# Minibinder design notebook: the nitrilase regulator from Mycobacteriales

A single arginine stands out in this site, the only positively charged residue in a patch made mostly of greasy and small polar side chains. The target is the nitrilase regulator from Mycobacteriales, and the sequence used may be one domain of it.

Target sequence: MNTFFSSDQVSAPDRVALWHDVICRSYVPLNITLTSEQPFIGTVSTGNLGTVRIATSSSLPQQITRTRRLIRQDEREYLMVGVQSAGHALVQQHGRTARVGRGGLVFWDTRHPYDILFPTDWRMSVFQFPRYSFGFTEDFIGRMTAVNVGGDRGIGRVVSSFMTSINDATDAGDLAEVASLHNSAVDLLSAAIRTELADQAAASDGLLECVLAYIRQNLADPNLCASQIAAEHNVSVRTLHRLFSATGQGVAEHIRNLRLERIKTELADPTSRRYTISALARKWGFLDPSTFSRAFKDAYGITAREWAASASASPTEVS

The binder is a 63-residue minibinder that meets the target with two helices.

Starting binder sequence: DEEEKEKKKIAIMLFKIMKDIAEEDGEPLTWEIFKEALKAIGIPEENFEEYKKLFEELMKEDS

Predicted structure:
């Protein structure tokens, strides 16, 4: 059963005080500063998804602040997920500010001070997850709050619509359906924020250099692949491919070409030619001799044996 | 089993959401796009053929 508050059912002198009380009861203890001179209007609806409390509020322009003093008085530990449905919000925590428009998603942490500014009339639904629900580390939480999780396309838009559907069905179901919706929400929200943070990192000039250095350092590992590289750098495979689009090659092709160049160079180097061609291929991550042979010939137009022979021969262990 | 039945219900819900988004954008919903949502909710790659059949059935019912 949803709790409902509407300011038009309250006499005008009492509306602001009651609004403050209703908001603090529906969420956590907060300071509220109204920034509109219009007669006050506000509504609050509440519901639950198992242990997750949901509150949907709409009102006039205002600023909402959670201070260190208020945190000390109420230490409830939530990771809040806001879904903006009208107007926009400026959510600030840890020196970051997220501007969240209609359909947008944002996290914030009730253990630390934050500010939310609604500069215009607004509506937001807030899912109040226990902080442990996501299995996030403290360090990760510190980096992922007050980040706009793009609700206008991609996975963020899908997740925003999924959360809206849950909110619309807050009277839903038996415990089994509730547990499944909760777990899927956690998984989808986790995927959305990790993708957004990875996309932001990929926009940095430094990420491509980090990925290229990682490839060079691990080139001999036969398991080196796009999924391993993406996981190591906390990005999606799609983001990794986008990063490489500027180079004109796919990631797998880049790895293969680097391996072939190392082998070609070593086959021509007198000090390195004591290795068999098979041994050099394995050294640089080719487990299958047939795969190596085809790749070398495709890349250079001649076999590895022909290339080795064309260099000044030493009487080496090359077989 | 019950976990697999519940995951299929969620996949159908995601399909409907993603289909509506694709229609609003004037773009087709493809298997490759839907597969990314399945990965997000933990569907293993070994099950993708089963879910691809489900996707194709849902696309037919929606025409």
């Amino acid at each position: 059963m949803n709790t409902f508050f509407s300011s038009d059912q309250v006499s005008a002198p009492d509306r602001v005080a009651l609004w403050h009380d209703v908001i603090c009861r529906s969420y956590v203890p907060l300071n509220i500063t109204l920034t509109s001179e219009q007669p006050f209007i506000g509504t609050v609806s509440t519901g639950n998804l198992g242990t997750v409390r949901i509150a949907t509020s709409s009102s006039l322009p205002q600023q909402i602040t959670r201070t260190r003093r208020l945190i000390r008085q109420d230490e409830r530990e939530y990771l809040m997920v806001g879904v903006q449905s009208a107007g926009h919000a400026l959510v600030q925590q840890h020196g970051r500010t997220a501007r969240v428009g209609r359909g947008g998603l944002v996290f914030w942490d009730t253990r630390h001070p934050y500010d939310i500014l609604f500069p215009t009339d607004w509506r937001m639904s807030v899912f109040q997850f226990p902080r442990y629900s996501f299995g996030f580390t403290e360090d990760f939480i510190g980096r992922m709050t007050a980040v706009n999780v793009g609700g206008d396309r991609g996975i963020g838009r899908v997740v925003s619509s999924f959360m809206t559907s849950i909110n619309d069905a807050t009277d839903a179901g038996d415990l089994a359906e509730v547990a499944s919706l909760h777990n899927s929400a956690v998984d989808l929200l986790s995927a959305a924020i990790r993708t957004e943070l990875a996309d932001q990192a990929a926009a940095s000039d430094g990420l491509l250099e980090c990925v290229l250095a990682y490839i060079r350092q691990n080139l001999a590992d036969p398991n080196l692949c796009a999924s391993q590289i993406a996981a190591e750098h906390n990005v999606s495979v799609r983001t990794l491919h986008r990063l490489f689009s500027a180079t004109g090659q796919g990631v797998a092709e880049h790895i293969r070409n680097l391996r072939l160049e190392r082998i070609k160079t070593e086959l021509a180097d007198p000090t390195s030619r004591r290795y068999t061609i098979s041994a050099l291929a394995r050294k640089w991550g080719f487990l299958d001799p047939s795969t190596f042979s085809r790749a070398f010939k495709d890349a250079y137009g001649i076999t590895a044996r022909e290339w080795a022979a064309s260099a000044s021969a030493s009487p080496t262990e090359v077989s | 089993d019950e976990e697999e039945k519940e995951k299929k219900k969620i996949a159908i819900m995601l399909f409907k959401i993603m289909k509506d988004i694709a229609e609003e954008d004037g773009e087709p919903l493809t298997w490759e796009i839907f597969k990314e949502a399945l990965k997000a909710i933990g569907i293993p790659e070994e099950n993708f053929e089963e879910y691809k059949k489900l996707f194709e059935e849902l696309m037919k019912e929606d025409s």

The arginine is the target's R157. In the starting design, the binder's E24 and D25 both formed salt bridges with it, and I21 packed against it and the target's V158. Further along helix 1, the binder's M13, L14 and I17 surrounded the target's F162, I10 rested on S180, L181 and S184, and E6 lay against S180. Helix 2 contributed little beyond I41 against the target's L188.

Nothing here was tested at the bench: the structures are modelled, and so is every effect on binding. Each step below was compared with the parent, meaning the best design so far.

## Step 1: I17L + A40P

I17, in the middle of helix 1, packed on the target's V158, S161 and F162. A40, in helix 2, only grazed the target's D187, L188 and A191. The edits swapped one branched hydrophobic residue for another and put a proline into a helix.

Predicted binding was sharply reduced, and the starting design remained the parent. The model could not place the variant reliably, so there were no new contacts to read. Proline fits poorly inside a helix, which may have contributed, but the pair was never separated.

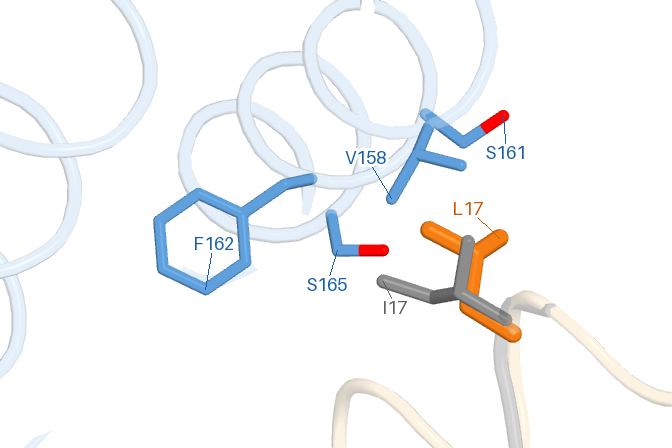
I17L laid onto the parent's pose, with the old side chain in gray, the new one in orange and the target's V158, S161, F162 and S165 in blue. Each close-up shows one of several predicted models, with close polar atoms joined by dashes; the text follows the consensus of the predictions, so the two can differ.

## Step 2: M13A + E36Y

M13 in helix 1 packed on the target's F162 and L181. E36 in helix 2 had no steady contact. One edit cut a long hydrophobic side chain back to a methyl group; the other replaced a charge with an aromatic ring.

The pair was expected to reduce affinity by a large margin, and the parent stayed in place. Again no trustworthy placement emerged. Alanine offers much less surface to F162 and L181 than methionine does, a plausible cause, though E36Y could also have contributed.

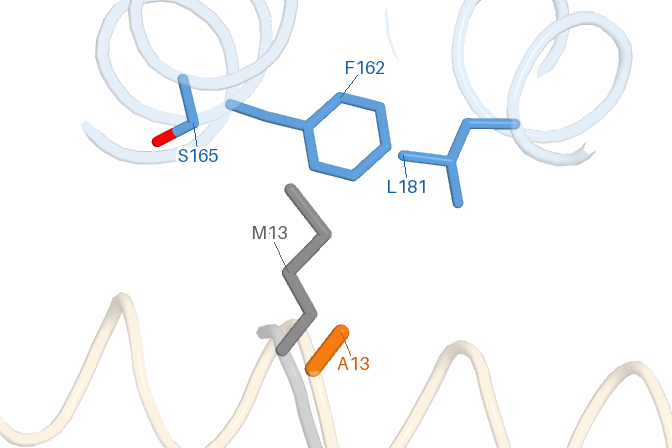
M13A, shown with the target's F162, S165 and L181.

## Step 3: E6R + I10P

Both edits fell on the first half of helix 1. E6 packed on the target's S180, and I10 on S180, L181 and S184. The first edit reversed a charge, and the second introduced a proline.

Predicted binding was reduced, and the parent was kept. The contacts alone would not have suggested this: R6 formed a salt bridge with the target's D174, P10 kept its old neighbors and added F162, and the binder's M13 gained S165. A likely cost was the proline, which disfavors a helix, but the two edits were not isolated.

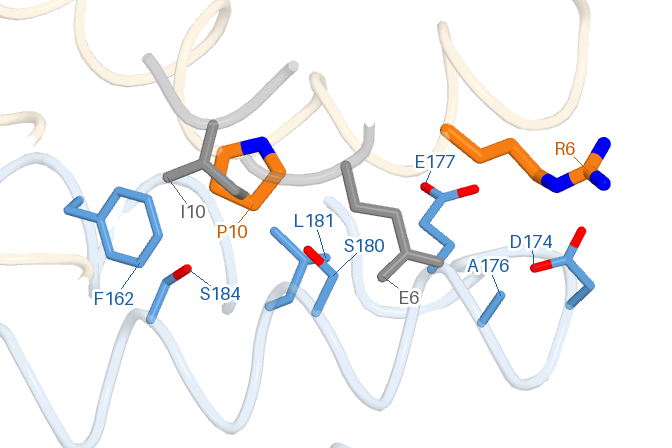
I10P and E6R, shown with the target's F162, D174, A176, E177, S180, L181 and S184.

## Step 4: I10V + T30S

I10 was edited again, still from its place on the target's S180, L181 and S184, this time to a slightly smaller hydrophobic residue. T30, in the loop between the helices, touched nothing steadily, and neither did its serine replacement.

This pair was expected to enhance affinity, and it became the new parent. V10 packed on the target's F162 and S180, while the binder's L14 added L188 to its contacts. Valine may simply have fitted this spot better, being smaller yet still greasy. T30S came along with it, so its share is unknown.

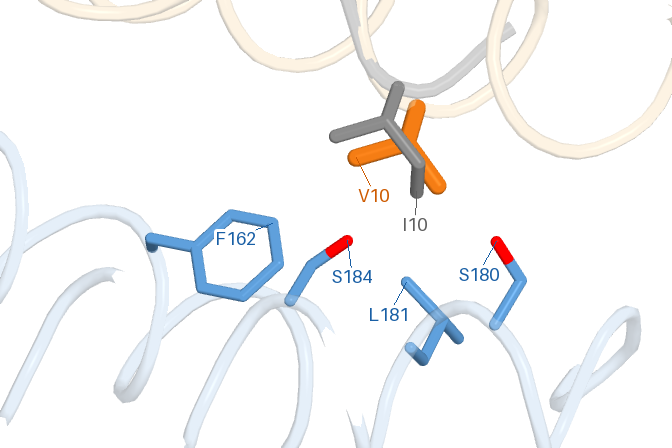
I10V, shown with the target's F162, S180, L181 and S184.

## Step 5: M18F + A37Y

M18 in helix 1 packed on the target's V158, and A37 in helix 2 had no steady contact. Both edits brought in aromatic rings.

Predicted binding was greatly reduced, so the parent did not change. The model gave no dependable pose. Two bulky, rigid rings may have been too much for the space between the binder and the target, but which one mattered more cannot be told.

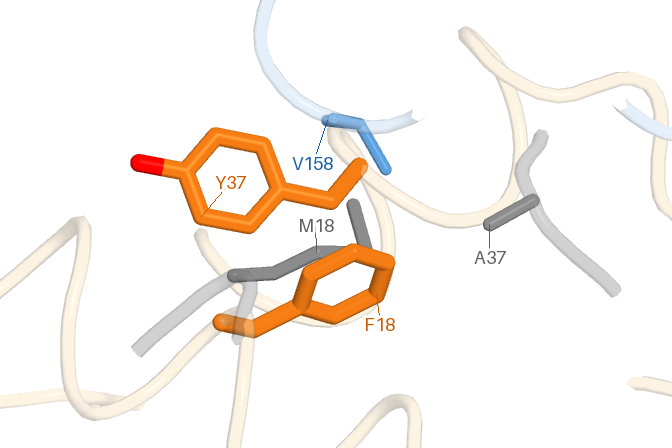
M18F and A37Y, shown with the target's V158.

## Step 6: E3D + I21H + E36Q

I21, toward the end of helix 1, packed on the target's R157 and V158. E3 and E36 had no steady contacts, and their replacements made none either.

The combination was expected to reduce affinity, and the parent was retained. H21 held on to R157 and V158 and added a hydrogen bond to the target's S161. Elsewhere, E6 lost E177, I41 lost S184, and V10 exchanged S180 for S184. Those losses may have outweighed the new hydrogen bond, but the contacts do not show which edit caused them.

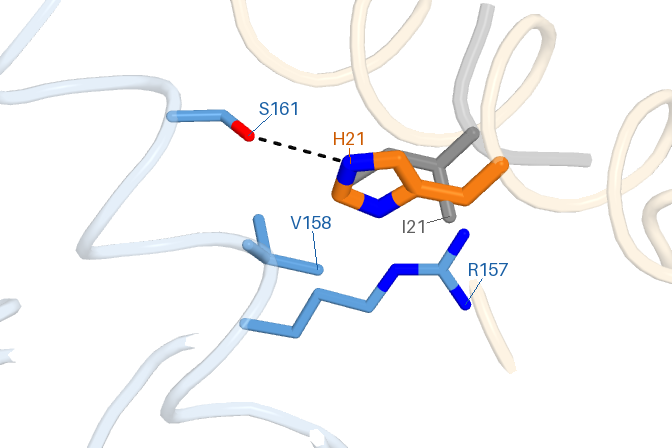
I21H, shown with the target's R157, V158 and S161.

## Step 7: L14E + I17Y

L14 packed on the target's F162 and L188, and I17 on S161 and F162. One edit placed a negative charge in this greasy stretch, and the other a larger ring with a hydroxyl group.

Affinity was expected to fall steeply, and the parent stood. The variant had no reliable pose. A charge buried against F162 and L188 would be costly, which makes L14E a reasonable suspect, but I17Y was changed at the same time.

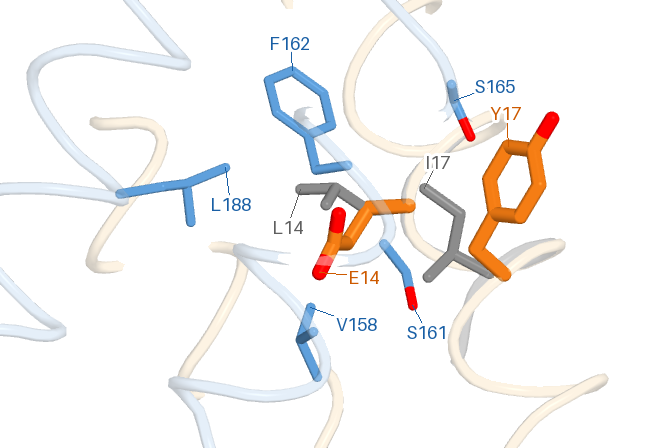
I17Y and L14E laid onto the parent's pose, with the target's V158, S161, F162, S165 and L188.

## Step 8: K9Y + V10L

K9 in helix 1 formed a salt bridge with the target's E177. Its neighbor V10 packed on F162 and S180. The edits removed the positive charge and enlarged the hydrophobic side chain.

Predicted binding dropped by a wide margin, leaving the parent as it was. No firm placement was found. Tyrosine cannot replace lysine's charge opposite E177, and that probably hurt; whether leucine also did is unresolved.

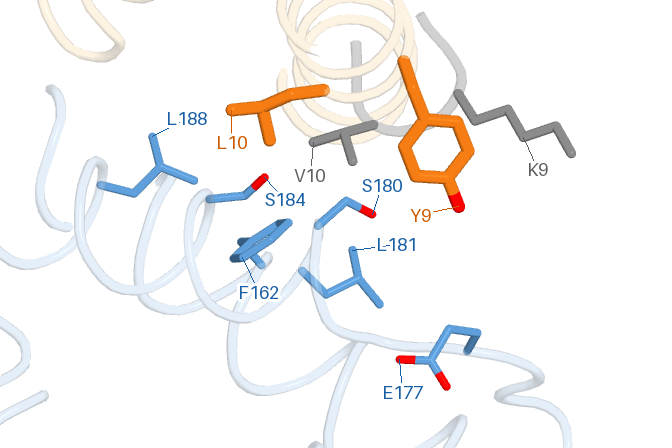
V10L and K9Y, shown with the target's F162, E177, S180, L181, S184 and L188.

## Step 9: E6A + I21H + W31E

I21H returned with different partners. I21 still packed on the target's R157 and V158. E6 packed on E177 and S180, and W31, at the start of helix 2, had no steady contact.

Predicted binding was improved, and this design became the parent. H21 again kept R157 and V158 and hydrogen-bonded to S161. A6 stayed against E177, V10 gained S184, and the binder's I33 reached the target's G154. Removing E6's negative charge from beside the negatively charged E177 probably helped. The credit is still shared, since E31 touched nothing and no edit was tested alone.

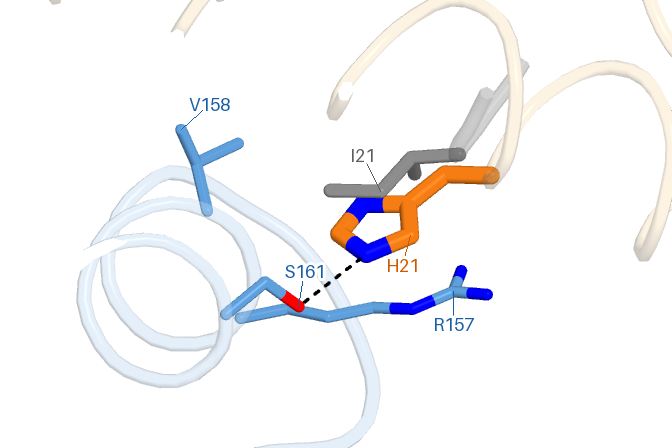
I21H, shown with the target's R157, V158 and S161.

## Step 10: L14M + E36D

L14 packed on the target's F162 and L188. E36 made only light contact with I155 and T195. Both edits were conservative: one hydrophobic residue for another, and one acid for a shorter one.

The change was expected to reduce affinity, and the parent was kept. M14 still packed on L188 but lost F162, while D36 kept only a faint touch on I155. The loss of F162 is the clearer likely cause, with some doubt left by E36D.

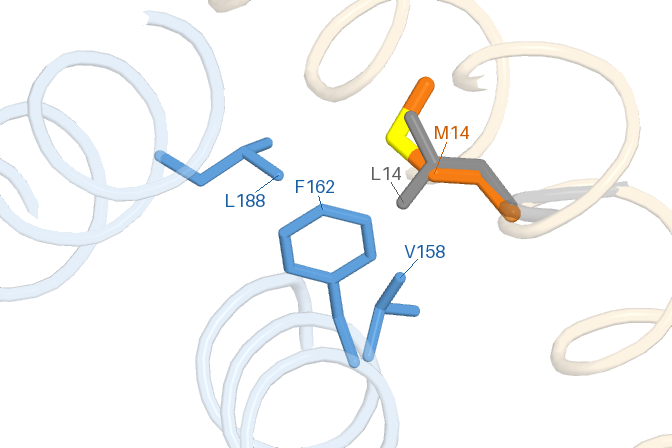
L14M, shown with the target's V158, F162 and L188.

## Step 11: L14Y + M18G

L14 again started from F162 and L188, and M18 from V158. The edits put a polar-tipped ring at the first position and removed the side chain at the second.

A large loss of affinity was predicted, and the parent held. The model settled on no convincing pose. Glycine has no side chain to cover V158 and also loosens helices, so it may have done much of the harm, though L14Y was not ruled out.

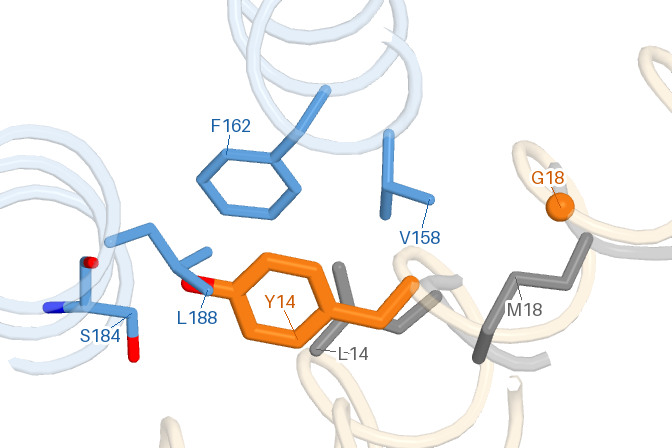
L14Y and M18G laid onto the parent's pose, with the target's V158, F162, S184 and L188.

## Step 12: M13V + M18E + H21Q

Three helix 1 residues changed together. M13 packed on the target's F162 and L181, M18 on V158, and H21 on R157 and V158 with its hydrogen bond to S161.

Predicted binding was much reduced, and the parent carried on. E18 did form a salt bridge with R157 and stayed against V158, but the binder's E24 lost its own bridge to that arginine. V13 no longer reached L181, and Q21 kept only R157. L14 lost L188 and I17 lost V158, while A6 gained S180 and I33 gained V158. The new charge pair seems to have replaced an old one while greasy contact was lost around it.

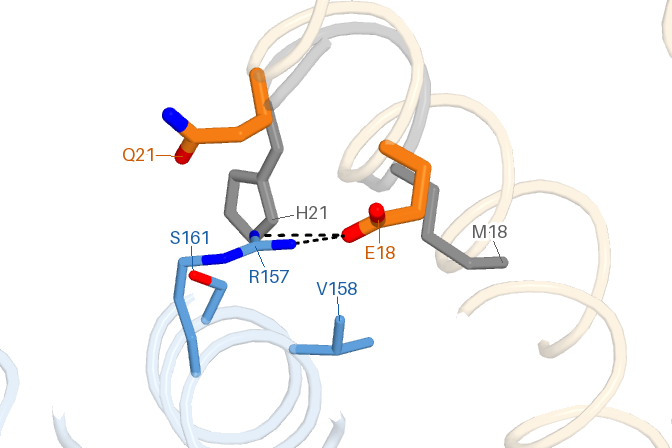
H21Q and M18E, shown with the target's R157, V158 and S161.

## Step 13: A6N + A37W

A6 packed on the target's E177. A37, in helix 2, brushed I155 and L188. The edits added a polar side chain at one position and the largest aromatic one at the other.

The pair was expected to reduce affinity strongly, so the parent was unchanged. Locally both residues gained: N6 hydrogen-bonded to the backbone of the target's A176, and W37 packed on I155, V158 and L188. Meanwhile L14 lost L188, M18 lost V158 and I33 lost G154. Tryptophan's bulk may have pushed out these neighbors, though A6N was never separated from it.

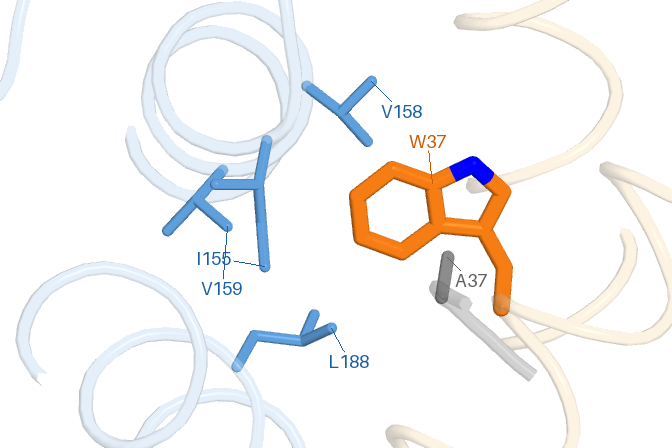
A37W, shown with the target's I155, V158, V159 and L188.

## Step 14: L29P + A37L

A37 was edited once more, from the same light touch on the target's I155 and L188, now to a mid-sized hydrophobic residue. L29, in the loop, had no steady contact, and P29 made none.

Predicted binding was improved, and the design became the parent. L37 packed on I155 and V158, and the binder's I33 gained I155. Leucine probably supplied greasy cover without a ring's bulk. The proline may also have helped, but its contacts give no evidence either way.

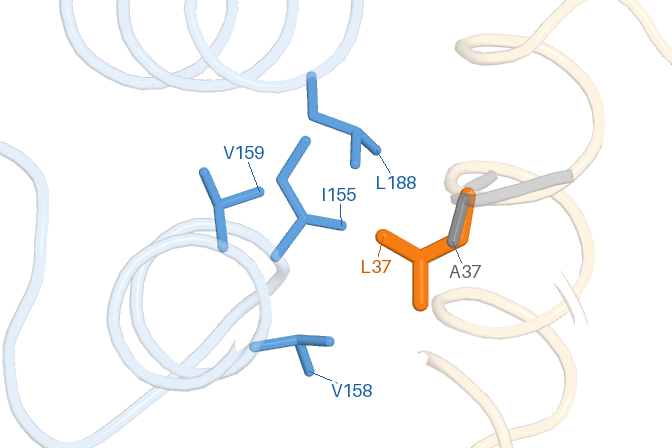
A37L, shown with the target's I155, V158, V159 and L188.

## Step 15: L14V + D25H + E36W

L14 packed on the target's F162 and L188, D25 formed a salt bridge with R157, and E36 packed on I155. The edits shortened the first, took the negative charge from the second and put a large ring at the third.

Affinity was expected to be far lower, and the parent remained. The binding pose could not be modelled with confidence. Losing D25's negative charge opposite R157 is one likely cost among several.

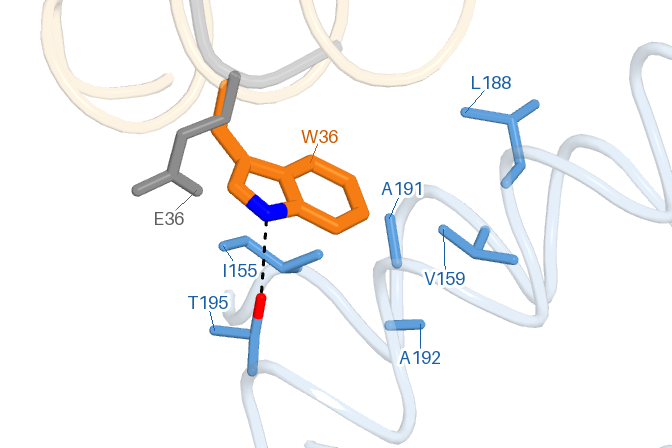
E36W, shown with the target's I155, V159, L188, A191, A192 and T195.

## Step 16: L14I + D25W

The same L14 and D25 were changed, this time to isoleucine and tryptophan, starting from the same contacts with F162, L188 and R157.

Predicted binding was again greatly reduced, and the parent was not replaced. I14 kept L188 but lost F162. W25 packed on the target's R153 and R157, and the binder's E27 formed a salt bridge with R153. Against that, E24 lost its bridge to R157, and I33 and E36 both lost I155. Tryptophan can lie against arginine but cannot offset its charge, a likely part of the loss.

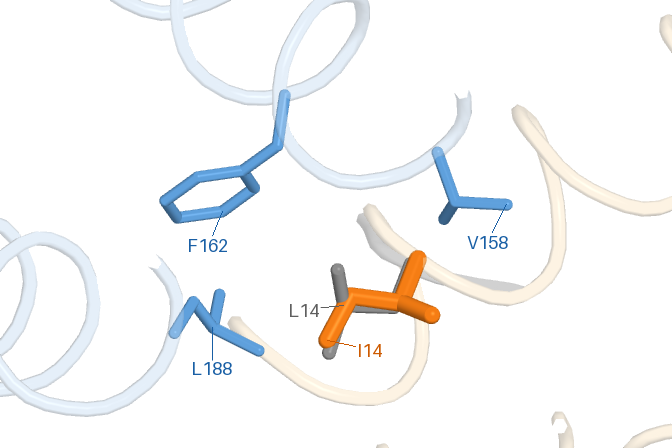
L14I, shown with the target's V158, F162 and L188.

## Step 17: M18P + L37V

M18 packed on the target's V158, and L37 on I155 and V158. One edit put a proline into helix 1, and the other trimmed a hydrophobic side chain in helix 2.

A steep fall in affinity was predicted, and the parent was kept. No dependable pose was obtained. Proline within the helix is the likelier culprit, but valine's smaller surface may have added to the loss.

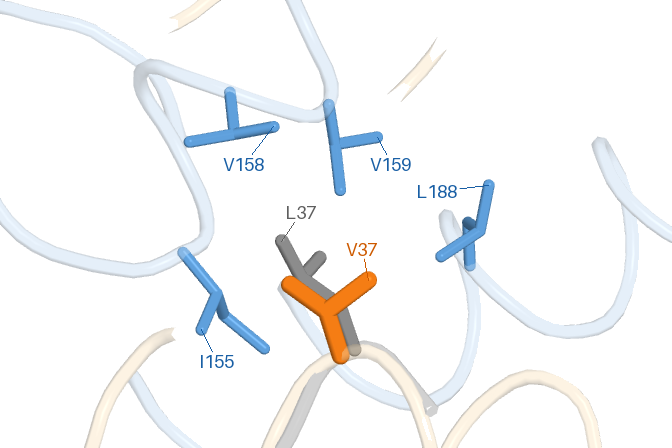
L37V laid onto the parent's pose, with the target's I155, V158, V159 and L188.

## The best design

The design from step 14 was the best overall. It carries E6A, I10V, I21H, L29P, T30S, W31E and A37L, and its predicted binding is far better than the starting design's.

Final binder sequence: DEEEKAKKKVAIMLFKIMKDHAEEDGEPPSEEIFKELLKAIGIPEENFEEYKKLFEELMKEDS

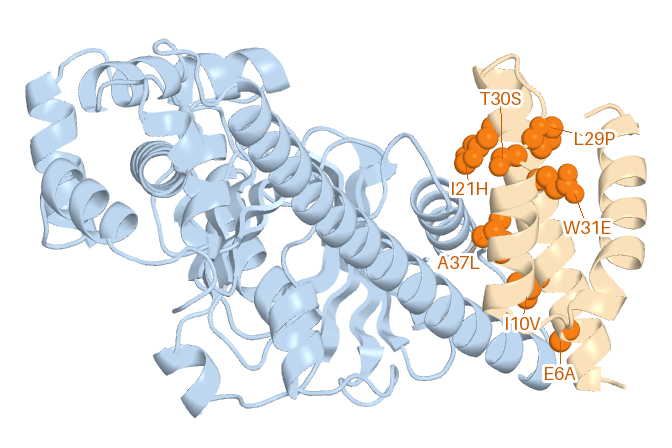
The whole final complex, with the target in pale blue, the binder in pale orange and the side chains that differ from the start as orange spheres.

## What this target wants from a binder

The predictions favor a greasy helix 1 centered on the target's F162 and V158. M13, L14, I17 and M18 carry that surface, and every replacement tried at them came out worse, always alongside other edits. L14 looks especially particular: even methionine and isoleucine lost F162. At position 10 a compact valine was favored, while the proline and leucine variants fared worse in their pairs.

Around the charges, the predictions favor acids at E24 and D25 facing the target's R157, and a lysine at K9 facing E177. Histidine at position 21 bridged R157, V158 and S161 in both steps that tried it, yet only one of those combinations improved, so its value seems to depend on its company. Alanine at position 6 came with an improvement, whereas arginine and asparagine there came with losses.

Helix 2 appears to want moderate hydrophobic cover over I155 and V158. Leucine at position 37 suited this, while tyrosine, tryptophan and valine were all in losing combinations. E36 is best left alone on present evidence, since each set that changed it did worse, though never in isolation.

What the predictions advise against is proline inside either helix, charge in place of the greasy residues facing F162 and V158, and large rings where space seems limited. A new contact is not enough by itself: several losing variants gained a salt bridge or a hydrogen bond while the packing around it came apart.